# Editing a minibinder against CheW

The target is the bacterial purine-binding chemotaxis protein CheW.

Target sequence: MTVPRIEAEDRDLVLFRSGDLLCGIDVARVQEINRNLDITVVHRAPDYVRGVLNLRGQLLTVIDLRRKLGMESVSIDSNMRVVVVRRDGVEVGLLVDQIVDIITADSLNTEPPPANVAGVGGIFFSAVYKMETALAAVLDLDRVLEK

Starting binder: QEEFDFEELVAKYKEKFQKIMEEHGVSEEKKDKLQNALIKALKESSEDFDDDEESFEKFFESFLKFLEEFLSQ

Predicted structure:
């Protein structure tokens, strides 16, 4: 298949970890990255929902990204962050294990996702970005937030 | 099987909550306290919900009605 379809277009990514997986999100899709981890469990909510958070007087659903990607949930720790994204006017938080960096991903090292990325179905990713010592799996937010 | 869209349900009632706060001129401090009260009630009530959208819808509607009455005093 052809090498990158977006030949001259670079994009900025927020890099973060979900378990052992290095993920990326297009910076343009990120509203904020928040340190507030006072997430309240909501019983009977879908399994992928970590809970809800009061963000400056507004109710925010926090999604357990590990669960969405088919990993085991873990206890919240202080390195975690809530990455707030918006889809179709709806804001949600993604609970991620650790923010790693913000980088510019050049198109020459960007490839379509394989069918499987480190044990996670490739449908959750829009691309993989090859770095010198690591591979970043770029999230397809529409697929991740789809039911 | 696909579950109901919890985040969309929350967003719907978030809009209604925001509208009520604006209509009654609620301060940011009081808005924060009311939101915390909702979260606490949601956690406690949800222990007894069915695994369905209707239970959450009924909870949110009841809480919004309470807020309207409370703020109109």

Every structure and outcome here comes from computational prediction rather than measurement.

## Round 1: Phe56Tyr

Q: What does Phe56Tyr do in the binder's third helix?

A: Predicted binding is weaker. Phenylalanine lies against the target's Val42, Arg44 and Ala45, whereas tyrosine gives up that packing and hydrogen-bonds to the target's His43 backbone. The bond apparently cannot repay the lost packing, and the starting design remains the baseline.

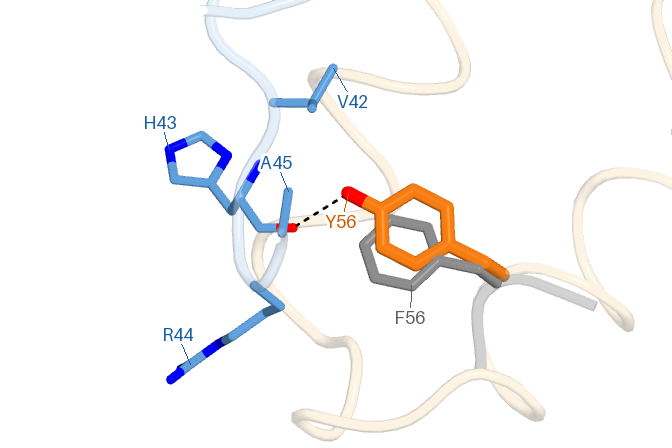
Phe56Tyr beside target Val42 through Ala45, with the old side chain gray, the new one orange and target residues blue. Only one of the repeated predictions is pictured each time, with dashes for its possible hydrogen bonds; the description keeps to bonds found in a majority of the models.

## Round 2: Gln35Met and Glu47Lys

Q: How does the second helix take Gln35Met with Glu47Lys?

A: Predicted binding is far weaker, and both are dropped. Gln35 had touched the target's Asn54 and Gly57 through Leu59, hydrogen-bonding to the Gly57 backbone, while Glu47 rested on target His43. The variant cannot be placed reliably, so neither edit can be singled out.

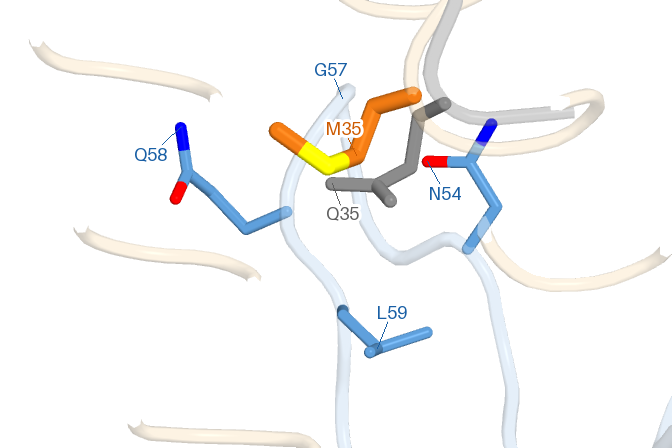
Gln35Met, laid onto the earlier design's pose, near target Asn54, Gly57, Gln58 and Leu59.

## Round 3: Val10Asn and Glu47Thr

Q: What follows from Val10Asn, in the first helix, plus Glu47Thr?

A: The pair is predicted to impair binding severely and is discarded. Asn10 still meets target Leu59 and adds a hydrogen bond to target Thr61, while Thr47 stays against target His43. Elsewhere, binder Glu7 loses its salt bridge to target Lys147, and binder Glu3 nears the like-charged target Asp47. Burying a polar amide beside leucine may be costly, but the edits are not tested separately.

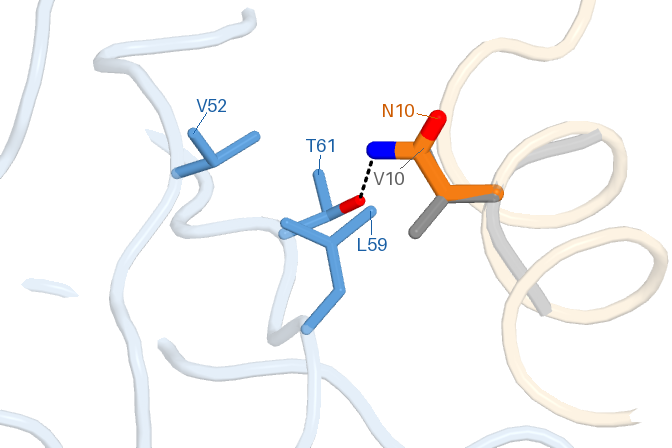
Val10Asn with target Val52, Leu59 and Thr61.

## Round 4: Leu38Tyr

Q: How does Leu38Tyr fare in the second helix?

A: It is predicted to impair binding, so leucine stays. Leu38 sits against target Leu59, which tyrosine only grazes, and binder Phe60 loses its contact there too. The larger ring probably fits this hydrophobic cluster poorly.

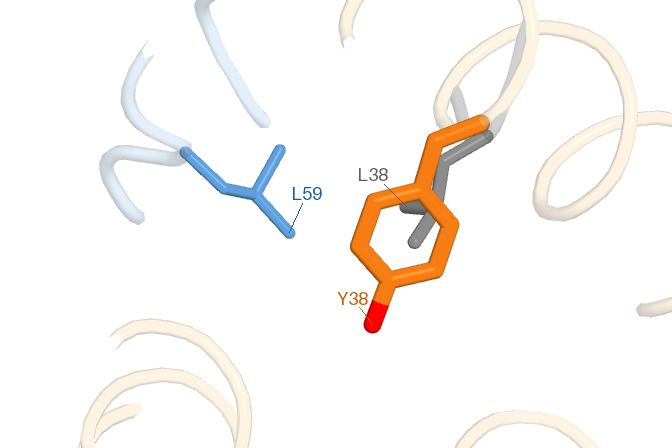
Leu38Tyr next to target Leu59.

## Round 5: Phe4Tyr and Phe56Tyr

Q: What if Phe4Tyr, in the opening loop, accompanies Phe56Tyr?

A: Predicted binding is weaker, and the baseline stands. Either ring at position 4 rests on target Pro46. Tyr56 again bonds to the target's His43 backbone, keeping Ala45 but losing Val42 and Arg44. Given round 1, Phe56Tyr is the likelier cause.

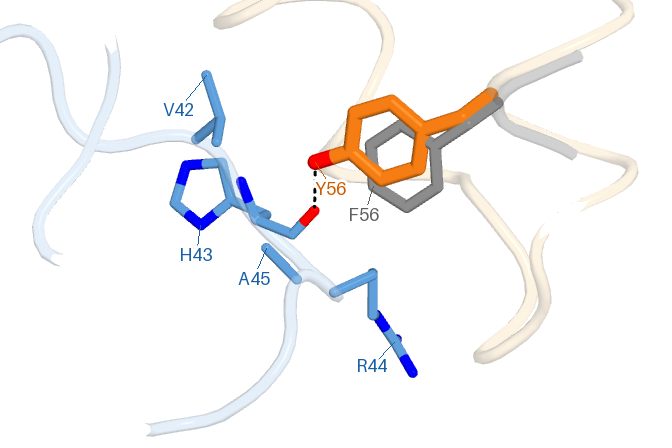
Phe56Tyr with target Val42, His43, Arg44 and Ala45.

## Round 6: Glu28Asp

Q: Does shortening a second-helix acid, Glu28Asp, matter?

A: Predicted binding is about the same, and the edit is not kept. Glu28 only brushes target Arg56, and aspartate makes no lasting contact, so there seems little to lose.

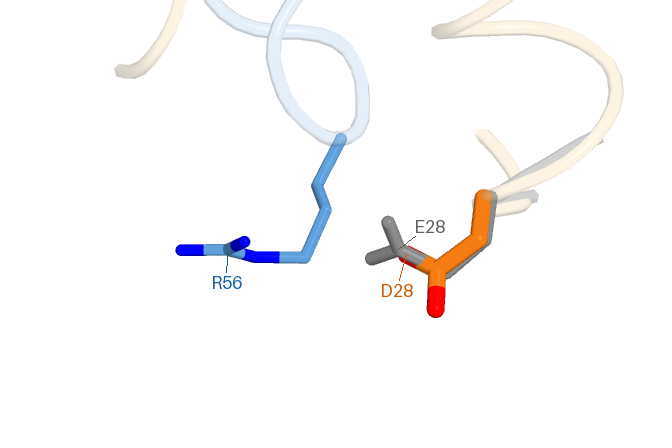
Glu28Asp near target Arg56.

## Round 7: Glu7Pro and Gln35Met

Q: What comes of pairing Glu7Pro, early in the first helix, with Gln35Met?

A: Predicted binding is stronger, and both edits enter the baseline. Pro7 keeps glutamate's packing on target Tyr48, Thr61 and Val92, without the Tyr48 hydrogen bond or Lys147 salt bridge. Met35 touches only target Gly57 and no longer bonds to its backbone. Binder Gln18 takes up that role, leaving its bond to target Gln58.

Proline often suits the start of a helix, and this largely nonpolar patch may prefer an uncharged partner. The credit belongs to the pair, though Gln35Met evidently does not always cause the loss seen in round 2.

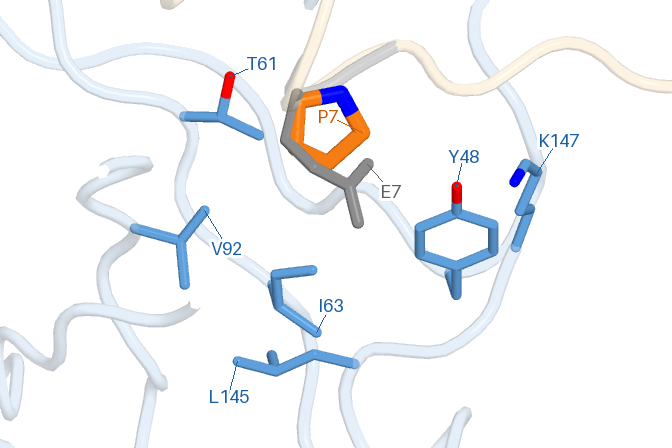
Glu7Pro among target Tyr48, Thr61, Ile63, Val92, Leu145 and Lys147.

## Round 8: Phe60Ala

Q: What is the effect of Phe60Ala in the third helix?

A: The edit is predicted to impair binding and is set aside. Phe60 now only skims target Leu59, and alanine has no stable target contact. So small a loss hardly explains the result; the ring may instead support the binder's own core.

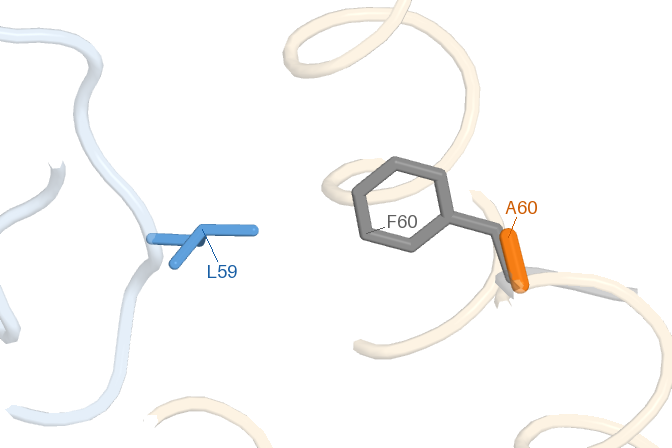
Phe60Ala near target Leu59.

## Round 9: Asp51Thr

Q: How does the binder's loop before the third helix respond to Asp51Thr?

A: Predicted binding barely moves, and Asp51 remains. Its salt bridge to target Arg44 gives way to a glancing touch from threonine. The charge pair seems dispensable, perhaps because water competes for it.

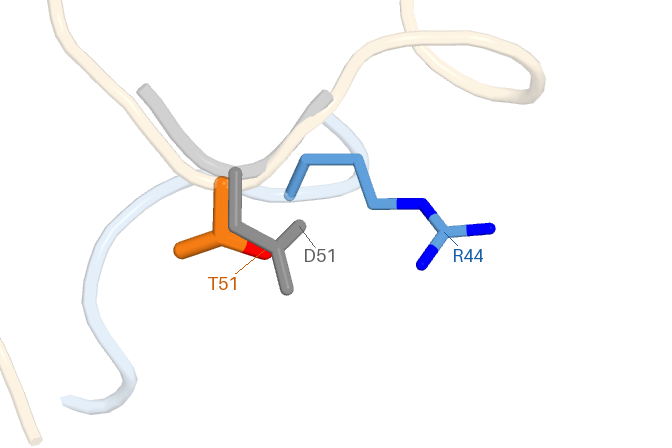
Asp51Thr beside target Arg44.

## Round 10: Lys14Asn

Q: Where does Lys14Asn, in the first helix, lead?

A: It is predicted to improve binding and joins the baseline. Lysine lay against target Gln58 and formed a salt bridge with target Glu91. Asparagine instead hydrogen-bonds to Gln58 and the backbone of target Leu59, and also packs against Leu59. Binder Gln18 regains its Gln58 bond. A short amide, able to donate and accept hydrogen bonds, seems to suit this strand better than a long, flexible charge.

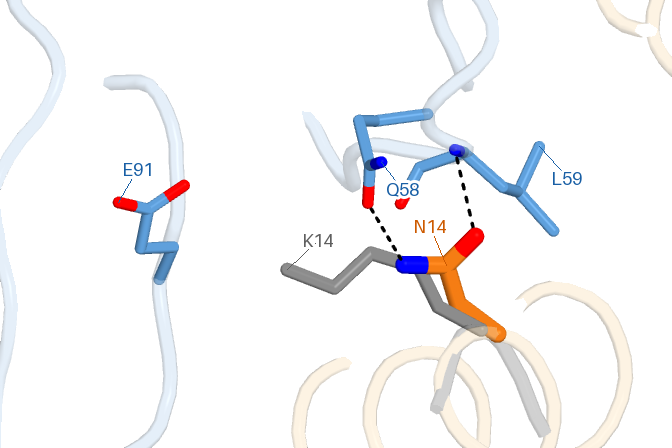
Lys14Asn with target Gln58, Leu59 and Glu91.

## Round 11: Lys43Arg and Phe49Met

Q: What about Lys43Arg in the second helix, with Phe49Met in the following loop?

A: Predicted binding is essentially unchanged, so neither is retained. Arg43 rests on target Thr40 as lysine did. Met49 loses the ring's packing on target Arg44 but keeps the backbone hydrogen bond, which needs no particular side chain. Binder Asp51 trades its Arg44 salt bridge for simple contact.

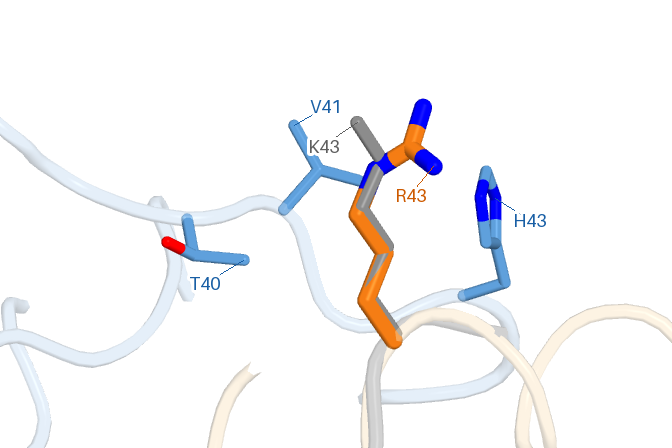
Lys43Arg near target Thr40, Val41 and His43.

## Round 12: Asn36Asp and Glu57Ile

Q: Do Asn36Asp in the second helix and Glu57Ile in the third make a difference?

A: Predicted binding holds level, as does the baseline. Aspartate preserves asparagine's hydrogen bond to target Asn54, and binder position 57 stays clear of the target with either residue.

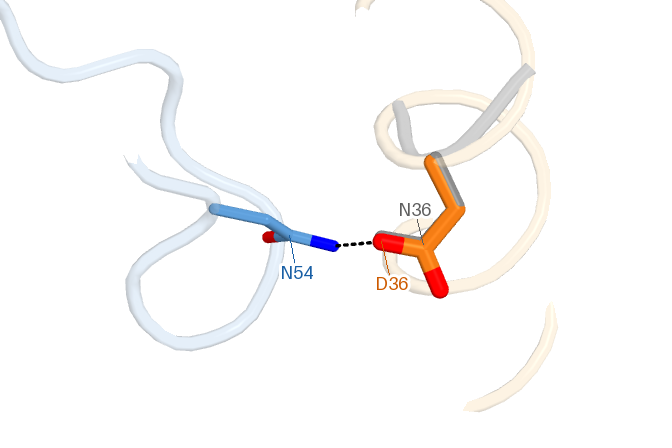
Asn36Asp beside target Asn54.

## Round 13: Glu2Val

Q: What happens with Glu2Val, near the binder's N terminus?

A: There is no clear change in predicted binding, and Glu2 stays. Glutamate touches target Pro46 but sits near the like-charged target Asp47, while valine engages neither. Lost packing and relieved repulsion may cancel, or both may be minor.

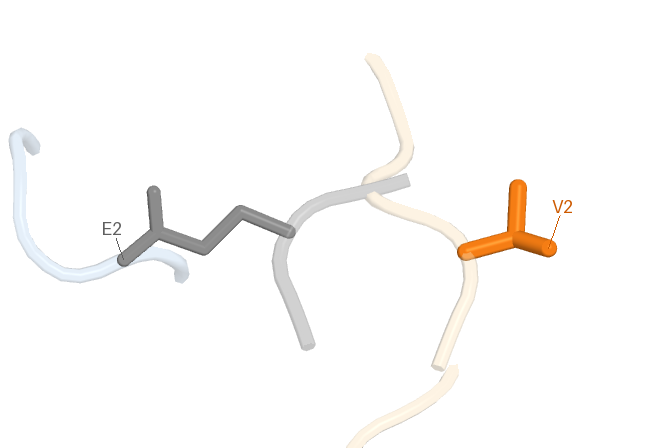
Glu2Val, with the old binder laid onto the new pose and no target residue close enough to draw.

## Round 14: Asn36Asp and Lys43Arg

Q: How do Asn36Asp and Lys43Arg behave together?

A: They leave predicted binding much as it was and are not adopted. Position 36 still bonds to target Asn54, and position 43 still leans on target Thr40.

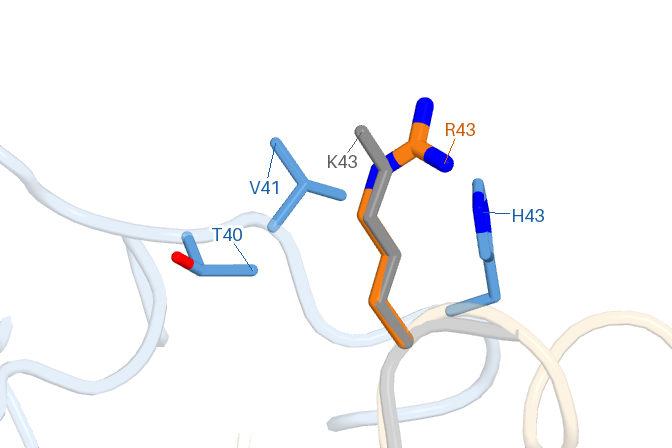
Lys43Arg alongside target Thr40, Val41 and His43.

## Round 15: Lys43Arg

Q: And Lys43Arg alone?

A: Predicted binding is again similar, so lysine stays. Both residues offer target Thr40 a long aliphatic stem, which probably makes them interchangeable.

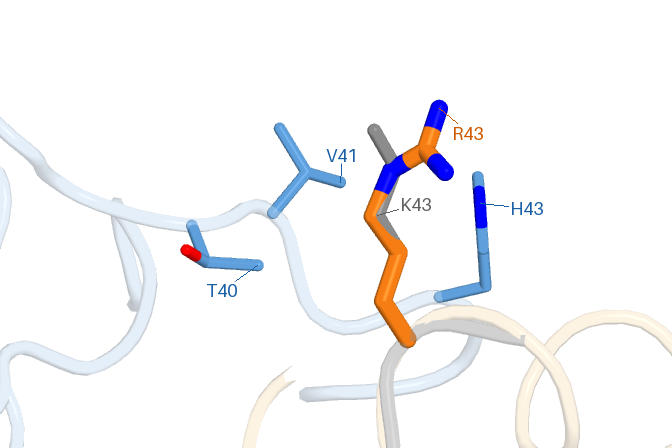
Lys43Arg with target Thr40, Val41 and His43.

## Round 16: Val10Ala

Q: What does trimming the first helix with Val10Ala bring?

A: Predicted binding is about equal, and valine is retained. Alanine only grazes target Leu59 and Thr61, and binder Leu38 loses Leu59. Meanwhile, binder Met35 gains contact with target Asn54 and Gln58, and binder Lys31 with target Gly57, which may compensate.

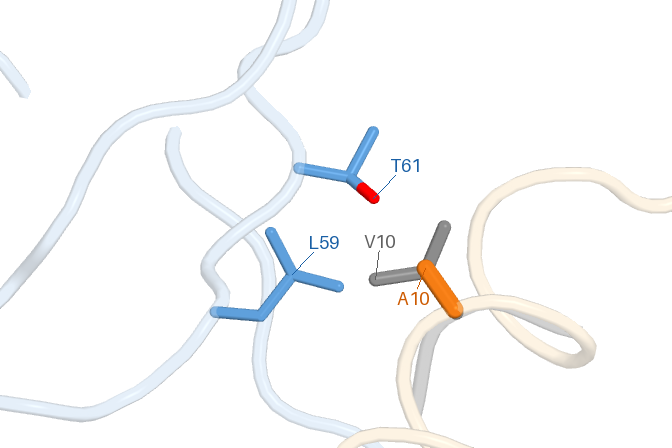
Val10Ala near target Leu59 and Thr61.

## Round 17: Asp32Thr

Q: How does Asp32Thr play out in the second helix?

A: It is neutral for predicted binding and is not carried forward. The side-chain hydrogen bond to target Asn54 disappears while the backbone one survives, suggesting that the carboxylate adds little.

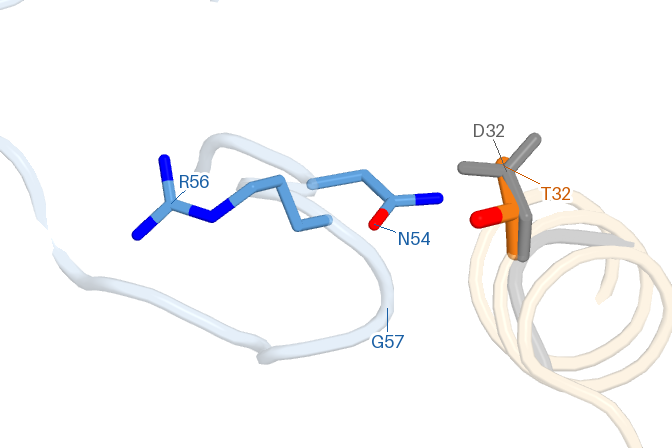
Asp32Thr by target Asn54, Arg56 and Gly57.

## Round 18: Gln18His and Phe56Lys

Q: What results from Gln18His, in the first helix, with Phe56Lys?

A: Together they are predicted to impair binding, and both are dropped. His18 keeps the bond to the target's Gly57 backbone and still touches Gln58, but no longer hydrogen-bonds to it. Lys56 contacts only target Arg44, another positive residue, abandoning Val42 and Ala45. That echoes the packing lost with tyrosine, though either edit could contribute.

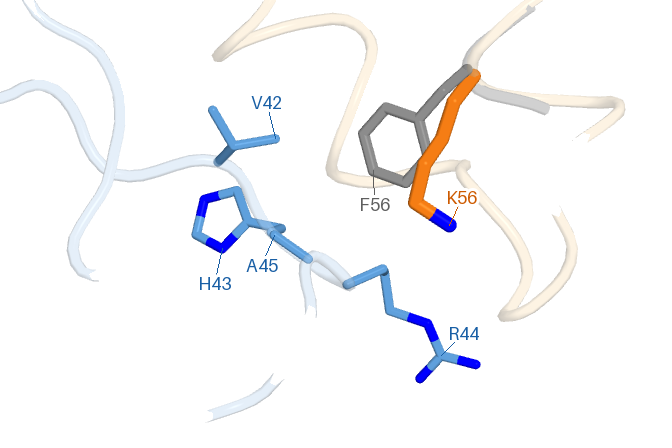
Phe56Lys beside target Val42, His43, Arg44 and Ala45.

## Round 19: Asp32Thr and Glu47Lys

Q: What is the outcome of Asp32Thr with Glu47Lys?

A: Predicted binding hardly shifts, and the baseline is unchanged. Thr32 again keeps only its backbone bond to target Asn54. Lys47 rests on target His43 as glutamate did and adds a backbone hydrogen bond to target Arg44. Both edits of round 2 are thus tolerated in other settings, leaving that result unexplained.

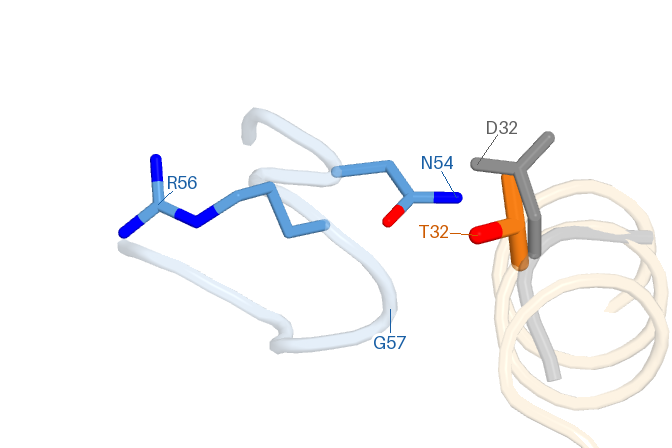
Asp32Thr with target Asn54, Arg56 and Gly57.

## The final design

The best design carries Glu7Pro, Gln35Met and Lys14Asn. Its predicted binding is far stronger than the starting binder's, and its interface is modelled with confidence.

Final binder: QEEFDFPELVAKYNEKFQKIMEEHGVSEEKKDKLMNALIKALKESSEDFDDDEESFEKFFESFLKFLEEFLSQ

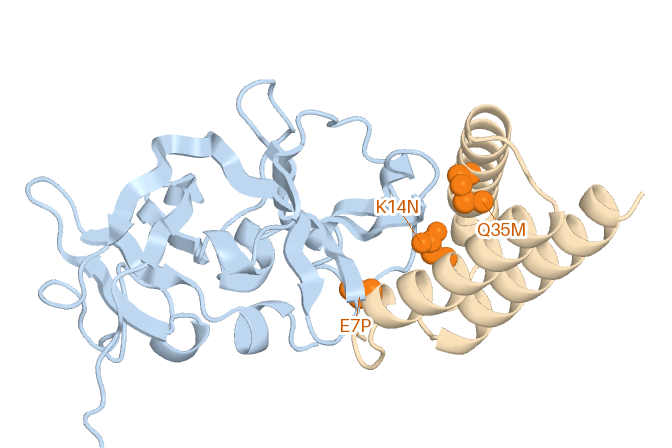
The whole final complex, with the target pale blue, the binder pale orange and side chains that differ from the start as orange spheres.

## What CheW wants from a binder

The predictions favor nonpolar packing on the target's loop from Val42 to Pro46 and around its Val52, Leu59 and Thr61. Binder Phe6 and Ile39 span these surfaces, although neither is edited here. Phenylalanine is favored at binder position 56, leucine at 38, and a small nonpolar residue at 10. Phe60 is worth keeping, possibly for the fold, and Pro7 is favored in combination with Met35.

Along target Gly57 to Leu59, the predictions favor neutral hydrogen-bonding amides, above all binder Asn14, with Gln18 alongside. Target Asn54 is met by the backbone of binder position 32 and by asparagine or aspartate at 36. Binder positions 2, 28, 43 and 51 tolerate the changes tried, and the salt bridges appear expendable.

The predictions argue against trading close packing for a hydrogen bond, as with Tyr56, putting a bulky ring at 38, or removing the ring at 60. Binder Lys56 and Asn10 also deserve caution, though each appears only alongside another edit.